# Redesigning an antibody against a Photobacterium zinc-finger protein

The target is a transcription factor zinc-finger domain-containing protein from Photobacterium, possibly a single domain of it.

Target sequence: MLCPDCKQPMVKAKDNQNHCVELNCPPTRTHCPECDSENTQIINKSISDAEISCGDCKATWVISRSH

Starting antibody Fv, numbered sequentially along each chain: VH: QVQLVQSGAEVKKPGSSVKVSCKASGGEYGAYRVSWVRQAPGQGLEWMGWIRQYGGETNYAQKFQGRVIITADESSNTAYMELNSLKSEDTAVYYCAKLLHIIDVGSRGGETLLFDIWGQGTMVTVSS VL: DIVLTQTPLSLPVSLGDQASISCRSSQSLLNEYGYNYLHWYLQKPGQSPKLLIYKASNRFSGVPDRFSGSGSGTDFTLKISRVEAEDLGVYFCSQNLHGGTFTFGAGTKLELK

In silico complex, binder last:
């Protein structure tokens, strides 16, 4: 099933729903878990993970692509 | 890289209070949560509570509710844990630890908080 | 509160042995989306704890692949395929199914025979 936003293949997760797994696709973006800001950017990327930072509070967190 | 450096060992009498500090370096104030976990000699780990530096929200384990106060100071980038009405059972090494959010891309319900960076520990001895 | 029971409490090994450590939860750690909120930490002698495995089976960054986690619901296992000297210490399981709160098992001491 293709993501309606980025047209890349989606993945069926354990919740039995299809999800876009593209890090730059708007529906896959997360808000900052500390301040809830949408001002976020990828600062490191590997095959299985990405590190994200908040432009407002400078928090960092990990986004896992492993399912 | 965030590093956490704790204050030195303390010897306390029953009924008194202790306040342990946890100074962060390499990170911005407000960018993470600081948690406190203790370990009695030869025993396991026991979570006490955390503070979300952004906004100052605290969350305490039920066992410590009413005895523990966790605070943070922006000007010094330091978190504090104060434990009141000390008993001999409170003799332990007290750790601060940074919480790390891990979020699953494109998925719901897989988000979690983990202890990724720990201070060196502070021994608090409560004896008569 | 969710109670975690680890077995064994002490696990004597020789270097090169396979080791297996169990963690049993008083309640299922499986959430409605199919994720298990069970994690493993190692505390080496004289050191602070370090994260090894999160959400039952995911190795944290920098953790050697001789460590593996498995299990679901209430029963979980940490395996070490070939114990090295640097693996000695106390292993703790931990849970945070109900976000923002944490409990730990009592620990399993991995030590030389």
């Amino acid at each position: 099933m293709l993501c309606p936003d980025c047209k890349q293949p989606m993945v069926k997760a354990k919740d039995n729903q299809n999800h876009c797994v593209e890090l730059n696709c708007p529906p896959t973006r997360t808000h900052c878990p500390e301040c809830d800001s949408e001002n976020t950017q990828i600062i490191n990327k590997s095959i299985s993970d990405a590190e994200i930072s908040c432009g407002d509070c400078k928090a960092t967190w990990v986004i896992s692509r492993s399912h | 890289q965030v590093q956490l450096v704790q204050s030195g060992a303390e010897v306390k009498k029953p009924g008194s209070s202790v306040k342990v500090s946890c100074k962060a370096s390499g990170g911005e104030y407000g960018a993470y949560r600081v948690s406190w976990v203790r370990q009695a000699p030869g025993q396991g780990l026991e979570w006490m509570g955390w503070i979300r530096q952004y906004g100052g929200e605290t969350n305490y384990a039920q066992k410590f509710q009413g005895r523990v106060i966790i605070t943070a100071d922006e000007s010094s980038n330091t978190a504090y844990m104060e434990l009141n009405s000390l008993k001999s059972e409170d003799t332990a090494v007290y750790y601060c630890a940074k919480l790390l959010h891990i979020i699953d891309v494109g998925s719901r319900g897989g988000e979690t908080l983990l202890f990724d960076i720990w201070g060196q520990g502070t021994m608090v001895t409560v004896s008569s | 509160d969710i109670v975690l029971t680890q077995t064994p409490l002490s696990l004597p090994v020789s270097l090169g042995d396979q080791a297996s450590i169990s963690c049993r939860s008083s309640q299922s750690l499986l959430n409605e989306y199919g994720y298990n909120y069970l994690h493993w930490y190692l505390q080496k002698p004289g050191q602070s704890p370090k994260l090894l495995i999160y959400k039952a089976s995911n190795r944290f960054s920098g953790v050697p692949d001789r460590f593996s986690g498995s299990g679901s619901g209430t029963d979980f296992t940490l395996k070490i395929s070939r114990v090295e000297a640097e693996d000695l210490g106390v292993y703790f399981c931990s849970q945070n199914l109900h976000g923002g709160t944490f409990t730990f098992g009592a620990g399993t001491k991995l030590e030389l025979k």

All structures and binding effects here were predicted from computer models, not measured.

Round 1. VH His101Thr + Ile102Val, in CDR-H3, was expected to enhance affinity and became the current lead. Thr101 gave up histidine's hydrogen bond to target Glu34, but kept the contact with Pro33 and the backbone pairing with Val62, and added packing against Trp61. Val102 rested on target Val62, as isoleucine had. Elsewhere, VH Arg52 gained a hydrogen bond to the target's Pro33 backbone and VL Tyr35 reached target His67, while VH Gly106 lost its bond to target His19. The smaller side chains may have let the antibody settle more closely.

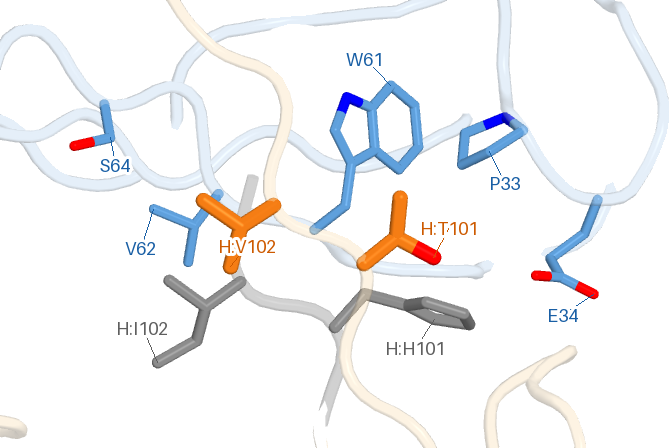
VH His101Thr + Ile102Val near target Pro33, Glu34, Trp61 and Val62, with old side chains in gray, new ones in orange and target residues in blue. Here and below, any dashes link polar atoms that lie close in one sampled model; the description keeps to bonds found in a majority of the models.

Round 2. With VH Gly30Tyr + Thr101Trp, predicted affinity was lower. Tyr30 only grazed target Lys58. Trp101 kept threonine's contacts and added a hydrogen bond to target Glu34, but the antibody shifted. VH Arg52 lost its bond to the target's Pro33 backbone, and VH Arg33 and Tyr54 lost packing on target Glu34 and Cys35, respectively. The bulky indole may have gained its contacts at its neighbors' expense.

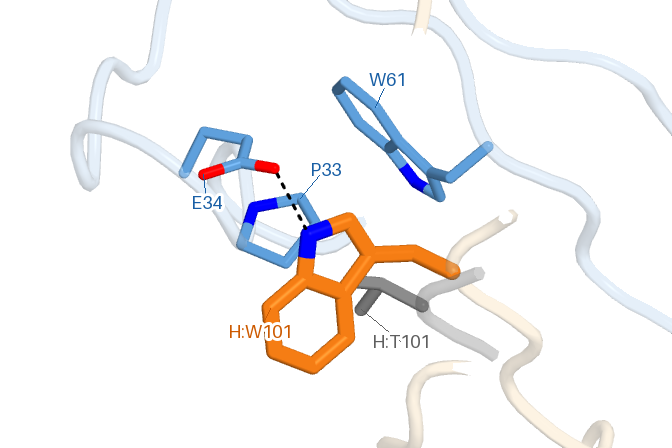
VH Thr101Trp beside target Pro33, Glu34 and Trp61.

Round 3. VH Arg52Leu + Thr101Leu + Glu111Met was predicted to be very harmful, and no reliable complex was modelled. In the current lead, Arg52 of CDR-H2 formed a salt bridge with target Glu34 and a hydrogen bond to the Pro33 backbone, neither of which a leucine side chain can supply. That loss is a plausible cause, although Thr101 was also an interface residue. Glu111 had only brushed target Pro33.

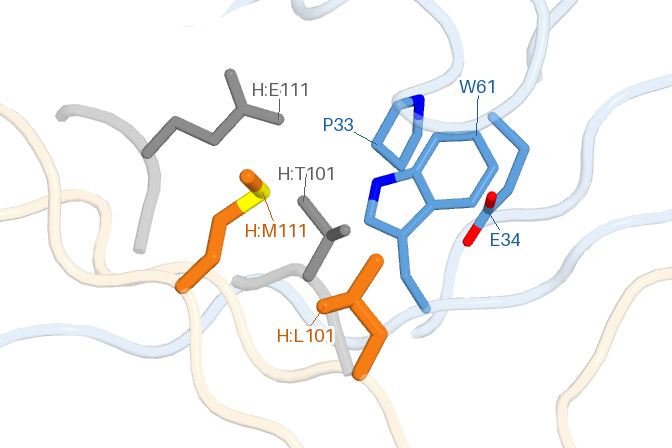
VH Thr101Leu + Glu111Met with target Pro33, Glu34 and Trp61.

Round 4. VH Thr101Asn + VL Tyr33Arg was expected to reduce affinity. Asn101 still paired with the backbone of target Val62 and touched Pro33, but no longer packed against Trp61, perhaps because an amide suits that aromatic surface less well than threonine's methyl group. In CDR-L1, Arg33 turned a glancing contact into a salt bridge with target Asp15. Exposed charge pairs compete with water and often contribute little.

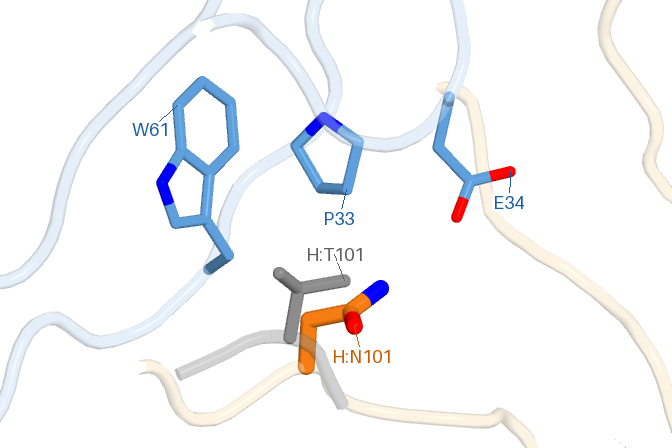
VH Thr101Asn next to target Pro33, Glu34 and Trp61.

Round 5. Predicted affinity was also lower for VH Ile103Asn + Gly106Ser + VL Tyr33Gln. Asn103 preserved the backbone hydrogen bonds to target Val62 and Ser64 but lost isoleucine's packing on Trp61. VH Ser106 and VL Gln33 made no lasting contact where their predecessors had made faint ones, and VL Tyr35 left target His67. Backbone pairing alone apparently could not make up for the lost packing.

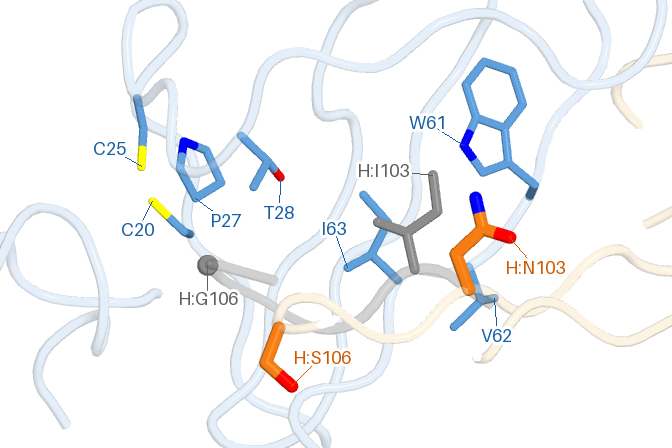
VH Ile103Asn + Gly106Ser among target Cys20, Thr28, Trp61, Val62 and Ile63.

Round 6. VH Gly30Trp + Val105Met + VL Lys55Thr was expected to reduce affinity sharply, and the model found no dependable binding position. Val105 had sat against target Cys20, Val21, Glu22, Ser64 and Arg65, pairing with the Ser64 backbone, whereas VH Gly30 and VL Lys55 were peripheral. Flexible methionine may have fitted poorly, or tryptophan may have disturbed CDR-H1, but without a structure the cause remained open.

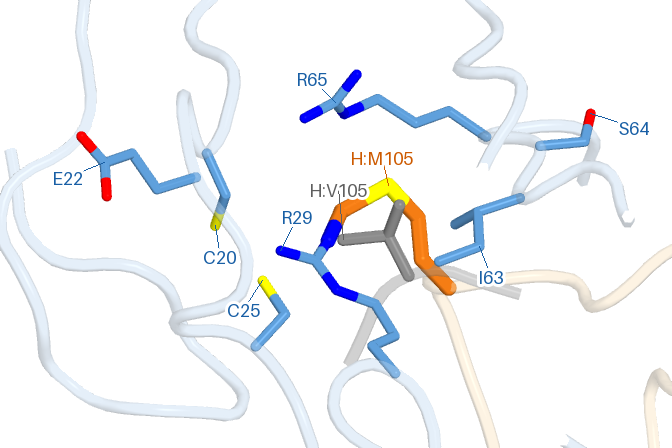
VH Val105Met with target Cys20, Glu22, Ile63, Ser64 and Arg65.

Round 7. VH Tyr32Arg + VL Lys55Asn was predicted to be harmful. Tyr32 had only skimmed target Glu34, while Arg32 lay against Glu34, Cys57 and Ala59 without forming a salt bridge. VL Asn55 lost lysine's slight contact with target Ser64 and Ser66, and the antibody moved on the target. The contacts offered no clear explanation for the decline.

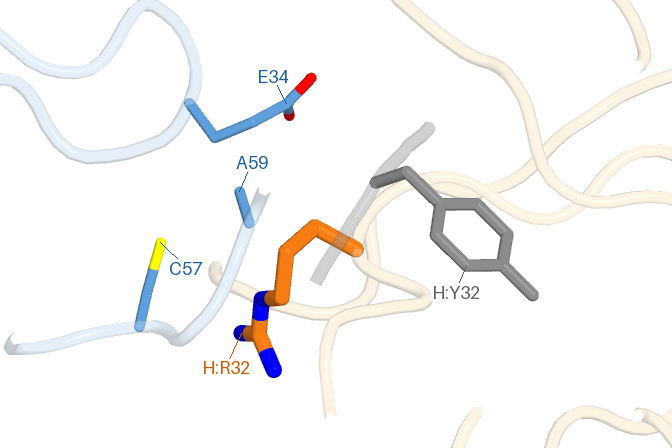
VH Tyr32Arg near target Glu34, Cys57 and Ala59.

Round 8. For VH Tyr32Lys + Arg52Met, predicted affinity was far lower, with no trustworthy complex. Methionine is long like arginine but lacks the charged, hydrogen-bonding tip that engaged target Glu34 and the Pro33 backbone. Lysine at VH position 32, also near target Glu34, evidently did not compensate. As in round 3, the result pointed toward Arg52 without isolating it.

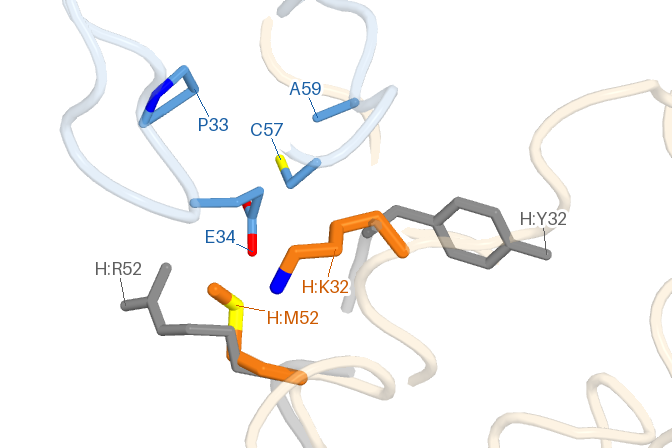
VH Arg52Met + Tyr32Lys, laid onto the earlier design's pose, with target Pro33, Glu34, Cys57 and Ala59.

Round 9. VH Leu100Phe + Gly106Arg + VL Asn58Glu was predicted to be harmless but no help, so the current lead stayed. Phe100 covered target Val62 as leucine had, and VL Glu58 remained at the fringe near target His67. Arg106 added a hydrogen bond to the target's Arg65 backbone, while VH Val105 lost its contact with target Val21. Gain and loss may have cancelled.

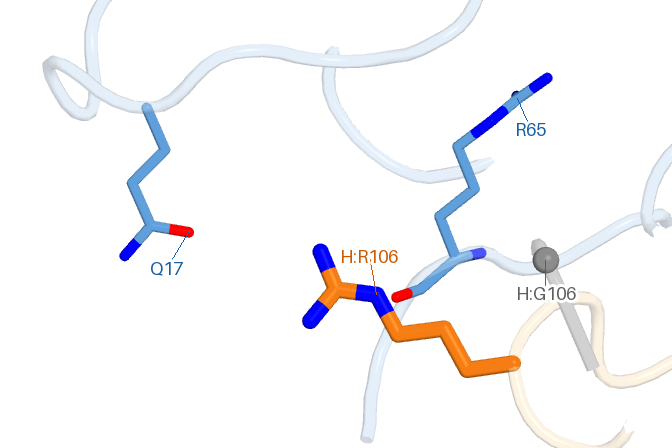
VH Gly106Arg with target Gln17 and Arg65, the old binder laid onto the new pose.

Round 10. VH Asp104Arg + Val105Pro was expected to reduce affinity greatly. Arg104, like the aspartate before it, made only fleeting contacts. Pro105 still packed against the target, including Leu23, Thr28 and Ile63, but the backbone hydrogen bond to Ser64 disappeared. Proline has no amide hydrogen and restricts the main chain, so it probably disrupted the pairing of CDR-H3 with the target strand. VH Arg33 also lost its packing on target Glu34.

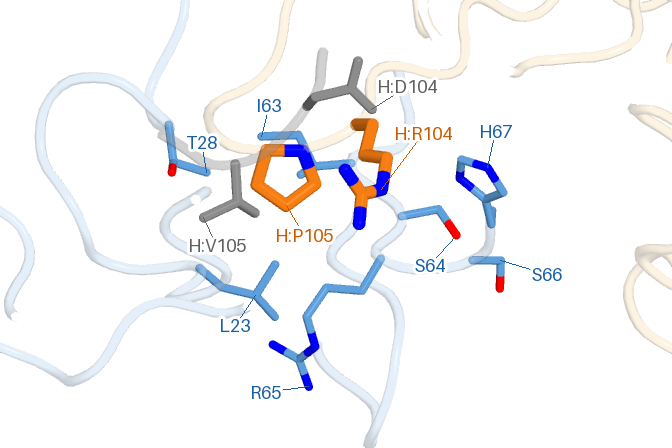
VH Asp104Arg + Val105Pro beside target Leu23, Thr28, Ile63, Ser64 and Arg65.

Round 11. Predicted affinity was lower with VH Val102Trp + Val105Ile. Trp102 extended from target Val62 to Asp49 and Ser64. Ile105 kept the backbone bond to target Ser64 and gained Ile63, but let go of Cys20 and Glu22. The contacts did not settle the cause, though a large ring against acidic and polar groups may have been a poor match.

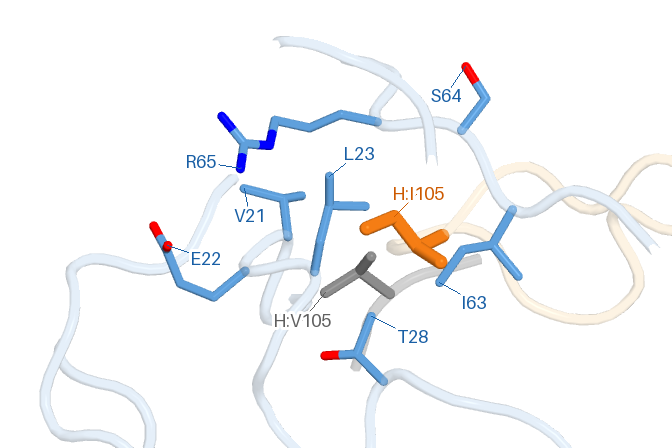
VH Val105Ile among target Val21, Glu22, Ile63, Ser64 and Arg65.

Round 12. VH Arg33His + Arg52His + Val105Thr was predicted to be severely harmful and yielded no credible binding arrangement. Both arginines had formed salt bridges with target Glu34, and histidine, shorter and mostly uncharged at neutral pH, is a poor stand-in. Thr105 kept valine's shape but introduced a hydroxyl where a nonpolar side chain had lain against target Val21. Either kind of change could have contributed.

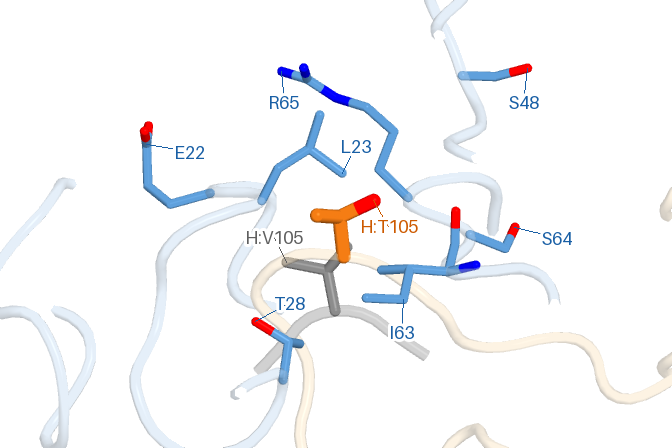
VH Val105Thr, laid onto the earlier design's pose, with target Leu23, Thr28, Ile63, Ser64 and Arg65.

Round 13. VH Arg33Asn + Val105Glu + VL Gly34Thr was expected to reduce affinity. Asn33 replaced the salt bridge to target Glu34 with a hydrogen bond. Glu105 kept its backbone pairing and formed a salt bridge with target Arg65, but abandoned Cys20, Val21 and Glu22. The antibody shifted, with new hydrogen bonds from VL Thr34 to target His67 and from VH Ala31 to target Thr60. These polar gains seemingly did not repay the losses.

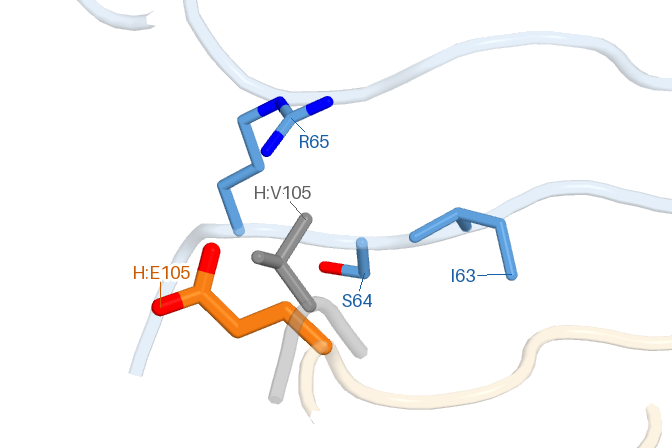
VH Val105Glu with target Ile63, Ser64 and Arg65, the old binder laid onto the new pose.

Round 14. VH Ala31Ser + Gly106Leu + Gly109Tyr was predicted to be helpful and became the current lead. Ser31 kept alanine's packing and backbone bond with target Cys57. Leu106 packed against target His19 and Val21, supplying nonpolar surface that glycine lacked, while Tyr109 made no stable contact. The unchanged VH Tyr32 now rested on target Ala59 and hydrogen-bonded to Thr60. Both new patches plausibly helped, but no single substitution could be credited.

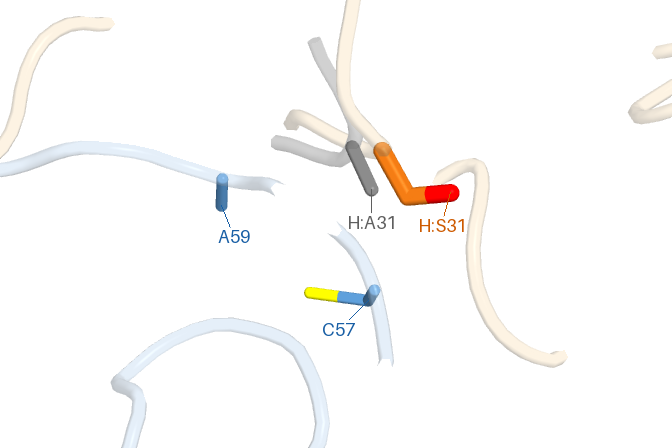
VH Ala31Ser beside target Cys57 and Ala59.

Round 15. With VH Tyr54Val + VL Tyr54Glu, predicted affinity was much lower. VH Tyr54 had covered target Cys35, which the shorter valine no longer reached. The framework residue VL Tyr54 had lightly touched target Asp49, whose charge may have repelled the glutamate. The damage also spread, as VH Tyr32 lost its hydrogen bonds to target Thr60 and VH Arg33 its packing on target Glu34.

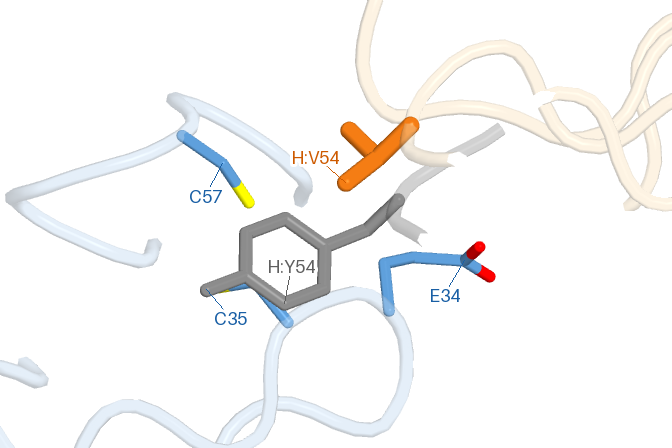
VH Tyr54Val near target Glu34, Cys35 and Cys57.

Round 16. VH Val105Leu + Arg108Gly was expected to enhance affinity, and both substitutions were kept. Leu105 retained the backbone bond to target Ser64 and the packing on Val21 and Thr28, exchanging Arg65 for nonpolar Ile63. Arg108 had been marginal at the interface, as was Gly108. VH Leu106 now reached target Arg65, and VH Tyr109 hydrogen-bonded to the target's Cys20 backbone. Leucine's shape, glycine's flexibility or both may have seated the loop better.

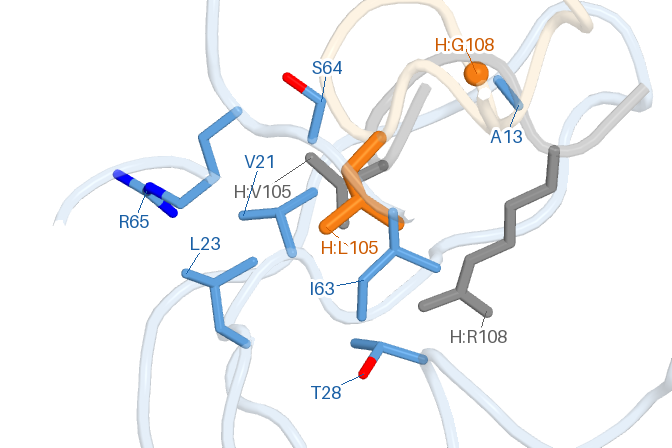
VH Val105Leu + Arg108Gly among target Ala13, Val21, Thr28, Ile63, Ser64 and Arg65.

The round 16 design was the best overall, with a confidently modelled interface and predicted affinity far higher than at the start. It carried VH Ala31Ser + His101Thr + Ile102Val + Val105Leu + Gly106Leu + Arg108Gly + Gly109Tyr, with VL unchanged.

Final sequence: VH: QVQLVQSGAEVKKPGSSVKVSCKASGGEYGSYRVSWVRQAPGQGLEWMGWIRQYGGETNYAQKFQGRVIITADESSNTAYMELNSLKSEDTAVYYCAKLLTVIDLLSGYGETLLFDIWGQGTMVTVSS VL: DIVLTQTPLSLPVSLGDQASISCRSSQSLLNEYGYNYLHWYLQKPGQSPKLLIYKASNRFSGVPDRFSGSGSGTDFTLKISRVEAEDLGVYFCSQNLHGGTFTFGAGTKLELK

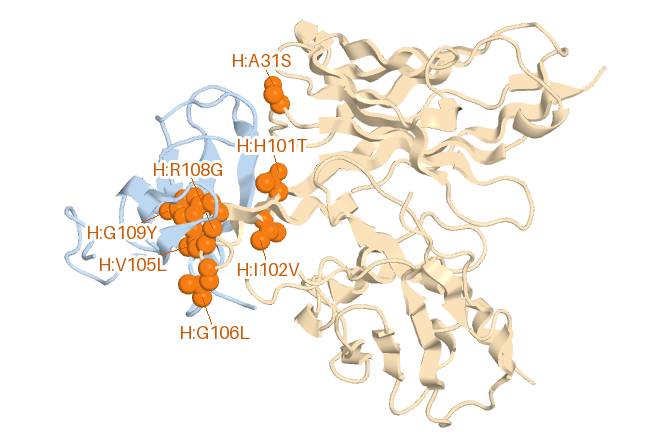
The final complex, with the target in pale blue, the antibody in pale orange and side chains that differ from the start as orange spheres.

For this target, the predictions favor a CDR-H3 that pairs its backbone with target Val62 and Ser64 through VH positions 101, 103 and 105. They favor compact Thr101 and Val102, nonpolar Ile103, and leucines at VH 105 and 106 to cover target Val21, Thr28, Ile63 and Arg65. VH Tyr109, following Gly108, extends this patch to target His19 and Cys20.

Around target Pro33 and Glu34, the predictions favor the positive charges of VH Arg33 and Arg52, flanked by aromatic VH Tyr54 on target Cys35 and VH Tyr32 on target Ala59 and Thr60. VH Ser31 holds target Cys57, while VL Tyr33, Gly34, Tyr35 and Lys55 add edge contacts with target Lys14, Ser66 and His67.

Since substitutions were always combined, the cautions are inferences. The models argue most strongly against replacing VH Arg52, putting proline at VH 105, or removing the position 54 tyrosines of VH and VL together. They also disfavor tryptophan at VH 101 or 102, polar side chains at VH 103 or 105, and trading nonpolar packing for a new salt bridge.